The target is the sensor-like histidine kinase SenX3 from Bifidobacterium.

Target sequence: MFADFNTMVEELGGIETMKNDFVSNVSHEIRNPLAAIKNYATMMRDMDMDKAQREECVRTIISASERLNALVTNTSNSTNSKARPSSPRPSTTT

Starting binder sequence: MSSSSLSPEEIIIILALSTISAILYALYDILNGPDDSDIRNIADFIIRKLESFEDALEELLRRRR

The two are predicted to dock like this:
Amino acid sequence: MFADFNTMVEELGGIETMKNDFVSNVSHEIRNPLAAIKNYATMMRDMDMDKAQREECVRTIISASERLNALVTNTSNSTNSKARPSSPRPSTTT
Amino acid sequence: MSSSSLSPEEIIIILALSTISAILYALYDILNGPDDSDIRNIADFIIRKLESFEDALEELLRRRR
Repeated sequence: MFADFNTMVEELGGIETMKNDFVSNVSHEIRNPLAAIKNYATMMRDMDMDKAQREECVRTIISASERLNALVTNTSNSTNSKARPSSPRPSTTT
Repeated sequence: MSSSSLSPEEIIIILALSTISAILYALYDILNGPDDSDIRNIADFIIRKLESFEDALEELLRRRR
């Protein structure tokens, strides 16, 4: 039960688990943005909203979609990113 | 692609980006469309895209159990 053989099996499974951890980690971290998008979209489907309320929901869904995009992109690029000193701030003007 | 062999990771990324794009286009229609646009149908489309993505995630996770 506590054999060193079990440790070796876990280490070998660890390599395969690195690939499986990507799917599990992405699905775990995606759930929050997905739930937010689904909740606000459900409100737009089921509730009467004035224009200001609708725009608020849309902005919230856009923000959640950007977080989802960042999670997907960051997971794919997060291997060797030590040289970035700071991120620029996005402008609200076009 | 040149080959039809996609990893589960690539499939998730493609589905997520496709879902994000569909949602953003739908939201653009809400913001720039007429006031009487089919907001309820657009919202339902967003929900259906999310559920399709969730089903794909559940299928991939189920195969690993």

Nothing here is measured in a lab: every structure and every outcome is a computational prediction.

## I30Y and R64Y

Is the binder predicted to hold the target better or worse with I30Y and R64Y? Neither; the prediction is about the same. Ile30, in the binder's first helix, rests against the target's Met44, Arg54 and Val58. Tyrosine keeps Val58, gives up Met44 and uses its polar character to hydrogen-bond to Arg54, perhaps an even trade. Binder position 64 goes from grazing the target's Asn20 to making no stable contact. The starting design remains the best design so far.

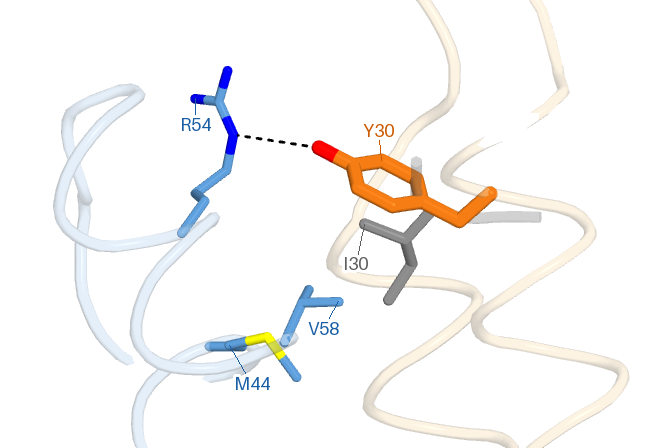
I30Y beside the target's Met44, Arg54 and Val58, with the old side chain gray, the new one orange and target residues blue. Dashes in these pictures mark polar contacts in a single prediction; the description keeps to bonds found in a majority of the models.

## L24V, L27V and F53I

Would one anticipate weaker predicted binding with L24V, L27V and F53I? Yes, binding is predicted to be much weaker. The binder's Leu27 spans the target's Val58, Ile61 and Ile62, whereas the shorter valine reaches only Val58. Binder position 53 keeps the target's Leu34 but loses its Ile30. The binder's Val24 settles more closely against the target's Ile62 and Ser65, apparently too little compensation. Lost hydrophobic packing is a likely cause, though no single edit can be blamed, and none is kept.

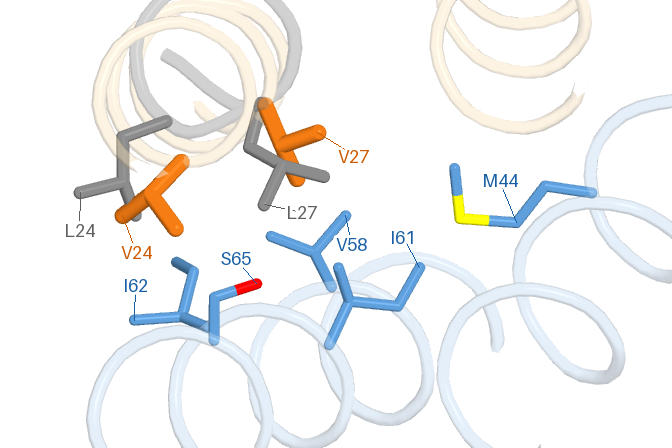
L27V and L24V near the target's Met44, Val58, Ile61, Ile62 and Ser65.

## L27I, D35N and R40E

How would L27I, D35N and R40E change engagement with the target? They are predicted to weaken it, so all are dropped. The binder's Ile27 retains all of leucine's partners, and its loop residue 35 loses only a faint touch on the target's Arg54. The larger change is in the second helix, where Arg40 forms a salt bridge with the target's Asp48 and a hydrogen bond to the backbone of its Arg45. Glutamate loses both, making the charge reversal the main suspect.

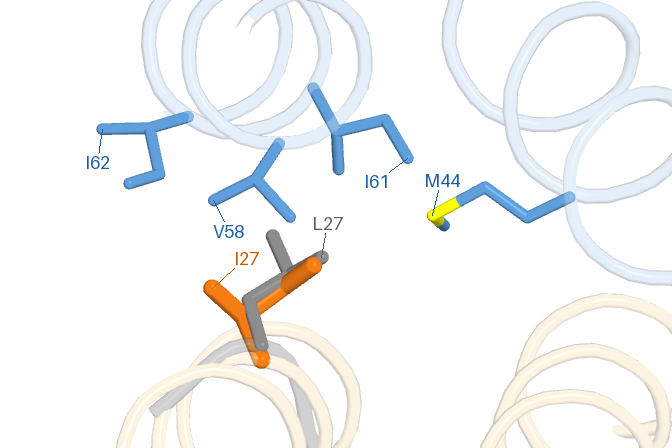
L27I near the target's Met44, Val58, Ile61 and Ile62.

## A43L and L50F

Are A43L and L50F expected to increase affinity? No; a large decrease is expected, and the pair is discarded. In the binder's second helix, Ala43 lies against the target's Met44 and Arg45, and Leu50 against its Ile37 and Lys38. With both enlarged, the binder has no reliably predicted placement, so there are no new contacts to read. One or both sites may lack room for the extra bulk.

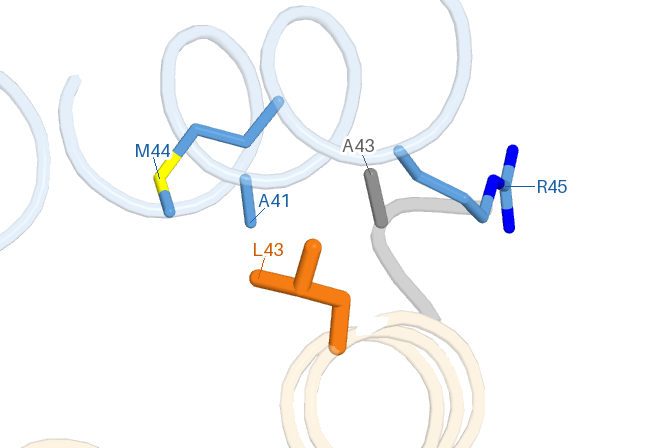
A43L near the target's Ala41, Met44 and Arg45.

## E9Q, A16V and F53L

Should E9Q, A16V and F53L together be considered a downgrade? No, they are essentially a lateral move in the prediction, and are not adopted. Binder positions 9 and 16 keep their respective target partners, Phe22 and Val72. Leucine at binder position 53 holds the target's Leu34 but loses its Ile30. Isoleucine lost that same contact, which suggests that this loss alone does not explain the earlier steep drop.

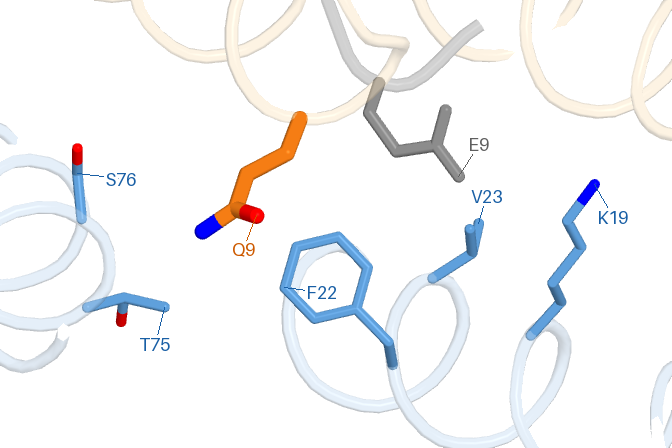
E9Q near the target's Lys19, Phe22, Val23, Thr75 and Ser76.

## L17Y and R65Q

Should L17Y and R65Q be avoided? No, they boost predicted binding, and this becomes the best design so far. Leu17, in the binder's first helix, only brushes the target's Asn69. Tyrosine lays its ring against the target's Asn69 and Val72 and hydrogen-bonds to its Thr73, a good match for a partly polar surface. The binder's last residue has no lasting contact as either arginine or glutamine, so Tyr17 is the likelier source of the gain, although it is not tested alone.

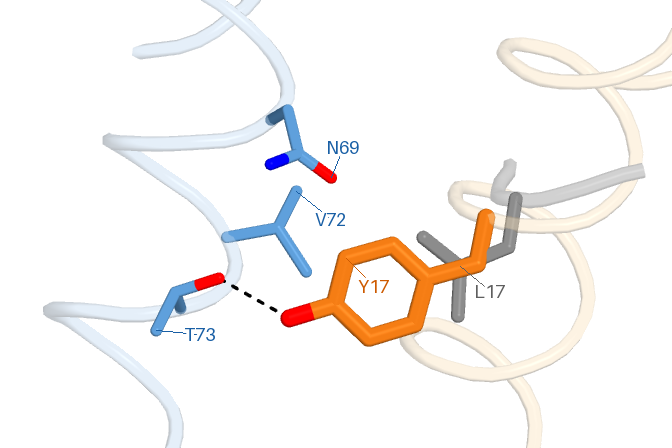
L17Y beside the target's Asn69, Val72 and Thr73.

## I12S and I20L

Is a design with I12S and I20L predicted to bind better or worse than the best design so far? Far worse, by prediction, so neither edit stays. The binder's Ile12 covers the target's Val23, while the small, polar serine merely skims the target's Phe22. Leucine at binder position 20 keeps the target's Leu68 and Asn69 and adds Ser65. The visible loss is thus at position 12, though leucine's different shape could also matter.

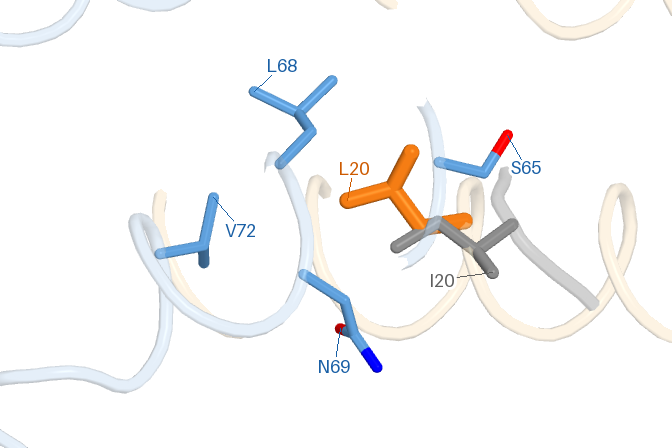
I20L near the target's Ser65, Leu68, Asn69 and Val72.

## I12E and L24I

Would one anticipate poorer modelled binding with I12E and L24I? Yes, far poorer binding is predicted, and both are left behind. Glutamate at binder position 12 abandons the target's Val23 and finds no steady partner. Binder position 24 shifts from the target's Ile62 to its Ser65 and Glu66, and the binder's Glu9, Ile13 and Ala16 lose contacts too. Two polar replacements of Ile12 now accompany large drops, suggesting that a hydrophobic residue helps seat this end of the helix, though each comes with another edit.

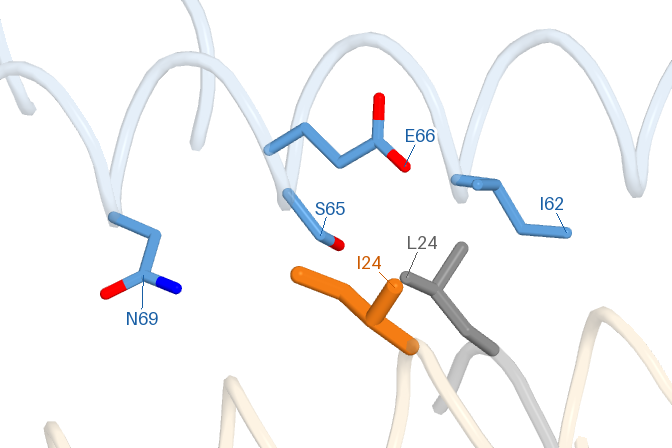
L24I near the target's Ile62, Ser65, Glu66 and Asn69.

## I13V

How would I13V change engagement with the target? It leaves predicted engagement about unchanged, and isoleucine stays. The binder's Ile13 touches the target's Phe22, Val72 and Ser76, while valine, one carbon smaller, keeps only Val72. Elsewhere, the binder's Leu57 picks up the target's Ile30. The outer contacts of position 13 appear dispensable, or else that gain offsets them.

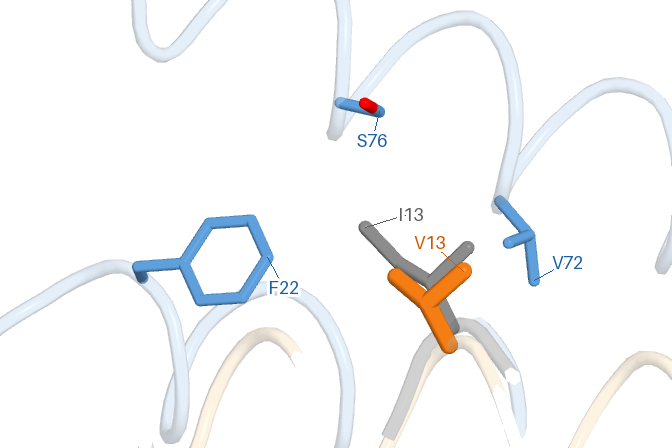
I13V near the target's Phe22, Val72 and Ser76.

## L50V

Is L50V expected to increase affinity? Yes, an increase is expected, making this the best design so far. Although smaller than leucine, the binder's Val50 keeps the target's Ile37 and Lys38 and adds Leu34. The binder's Ile23 gains the target's Ile37, and its Ile47 gains Lys38, while some packing on the target's Val58 and Ser27 is lost. A compact side chain may let the helices sit closer here, which would also fit the drop in the design containing Phe50.

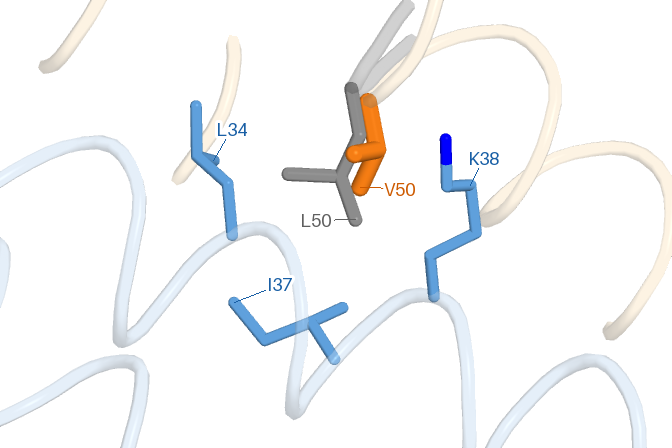
L50V beside the target's Leu34, Ile37 and Lys38.

## I30T and D36N

Do I30T and D36N amount to a downgrade? Yes, a predicted downgrade, and they are not carried forward. The binder's Ile30 lies against the target's Met44 and Arg54, but threonine holds neither. The binder's Asp36 forms a salt bridge with that same arginine, which neutral asparagine hardly reaches. Both edits loosen the hold on the target's Arg54, and their shares cannot be separated.

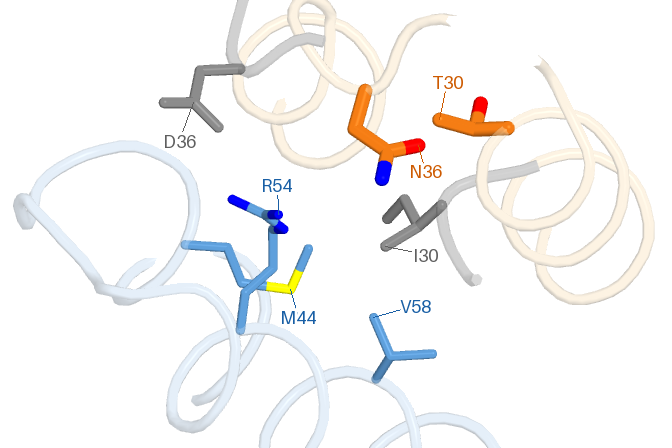
I30T and D36N near the target's Met44, Arg54 and Val58.

## R40K

Should R40K be avoided? Not necessarily; it is predicted to be neutral, although it is not adopted. In the best design so far, the binder's Arg40 simply leans on the target's Arg45. Lysine does so too and also forms a salt bridge with the target's Asp48, without any evident benefit. Unlike glutamate, it preserves the positive charge, which may be why it is tolerated.

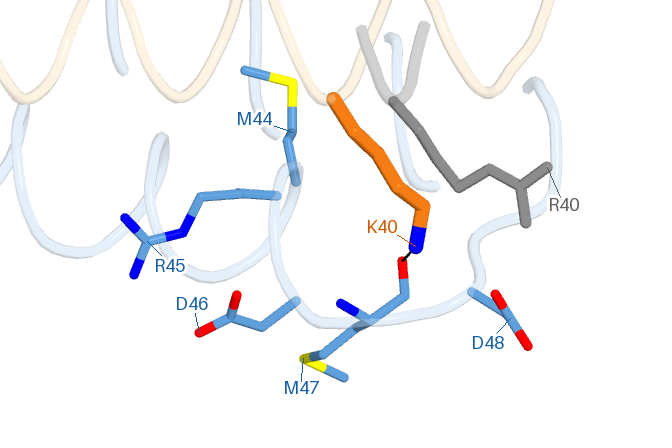
R40K near the target's Met44, Arg45, Asp46, Met47 and Asp48.

## E58T, L61E and R64A

Would the binder fare better or worse with E58T, L61E and R64A? Better binding is predicted, and this becomes the best design so far. All three sit toward the end of the binder's second helix. Where Glu58 only grazes the target's Arg31, threonine hydrogen-bonds to it. Where Leu61 simply rests on the target's Ser27, glutamate adds a hydrogen bond to it and a salt bridge to Arg31. The binder's Arg64 has no stable partner, but Ala64 makes a backbone hydrogen bond to the target's Asn20. This polar patch seems to reward polar partners, though the credit belongs to the set.

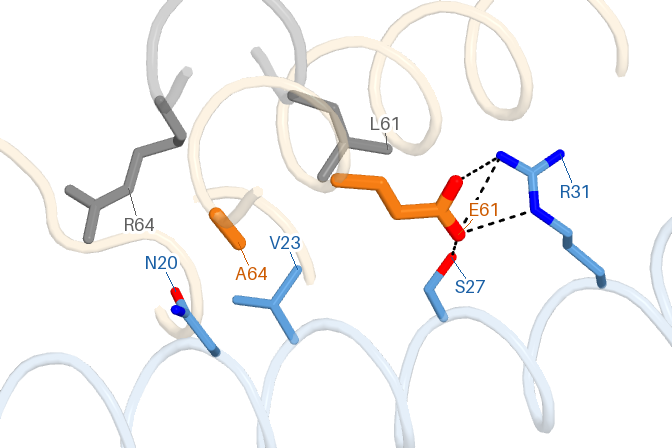
L61E and R64A near the target's Asn20, Val23, Ser27 and Arg31.

## D36E

Would one anticipate weaker predicted binding with D36E? No, comparable binding is predicted, and aspartate stays. Either acid at binder position 36 forms a salt bridge with the target's Arg54. Set beside the design containing Asn36, this suggests that charge matters more here than side-chain length.

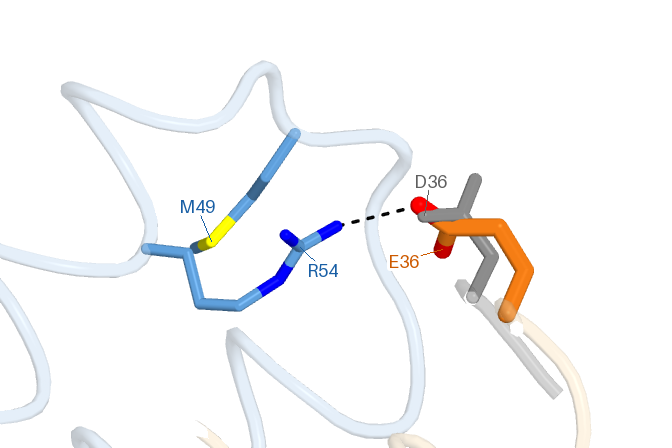
D36E near the target's Met49 and Arg54.

## E54A

How would E54A change engagement with the target? Predicted engagement is essentially unchanged, and the edit is not kept. The binder's Glu54 forms a salt bridge with the target's Lys38, whereas alanine just brushes the target's Arg31 and Leu34. The binder's Val50 also loses its contact with Lys38. The contacts do not explain why this costs so little; perhaps water competes well for these charges.

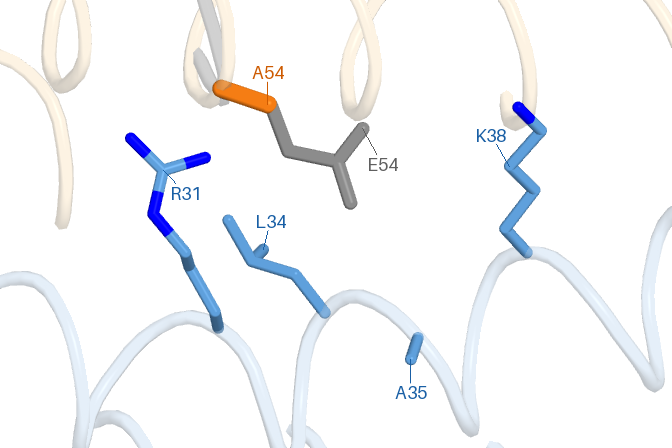
E54A near the target's Arg31, Leu34, Ala35 and Lys38.

## R40K with the edited helix end

Is R40K expected to increase affinity now that the binder carries Thr58, Glu61 and Ala64? No; no real change is expected, and arginine stays. Here the binder's Arg40 hydrogen-bonds to the backbone of the target's Arg45 and Met47, besides lying against Arg45 and pairing with Asp48. Lysine keeps the packing and the salt bridge, so the backbone bonds appear to add little.

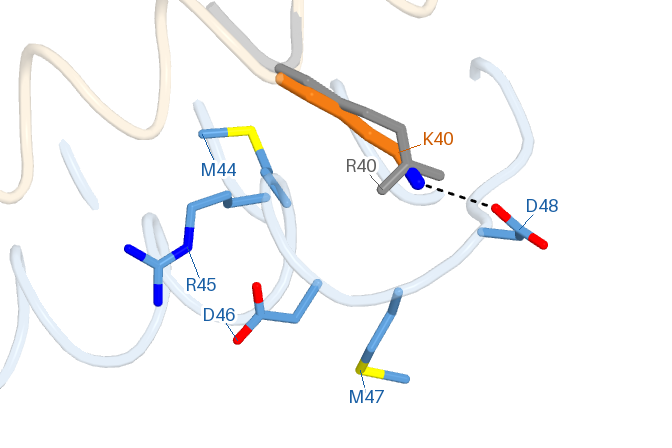
R40K near the target's Met44, Arg45, Asp46, Met47 and Asp48.

## What this target wants

The best design overall carries L17Y, L50V, E58T, L61E, R64A and R65Q, and is predicted to bind far better than the starting design, with a confidently modelled interface.

Final binder sequence: MSSSSLSPEEIIIILAYSTISAILYALYDILNGPDDSDIRNIADFIIRKVESFEDALTELERRAQ

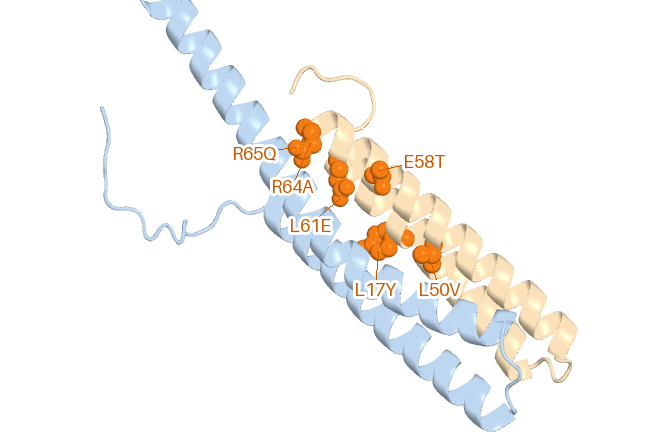
The whole final complex, with the target pale blue, the binder pale orange and side chains that differ from the start as orange spheres.

The predictions favor a hydrophobic core of well-fitted side chains. On the binder's first helix, Ile20 meets the target's Leu68, Leu27 covers its Val58, Ile61 and Ile62, and Ile30 meets its Met44. On the second helix, small Ala43 and compact Val50 flank Ile47 along the target's stretch from Leu34 to Arg45, and Phe53 covers the target's Ile30, Leu34 and Leu68.

Around that core, they favor matched polar groups: binder Tyr17 near the target's Val72 and Thr73, an acid at 36 for the target's Arg54, a positive charge at 40 for its Asp48, and Thr58, Glu61 and Ala64 for its Arg31, Ser27 and Asn20. The binder's Glu54 salt bridge appears optional.

They disfavor polar residues at binder position 12, even though Ile12 is not among the final design's firm contacts. They also disfavor smaller side chains at 27 and 30, added bulk at 43 and 50, loss of charge at 36 and charge reversal at 40. Each of these cautions is an inference from edits made in combination.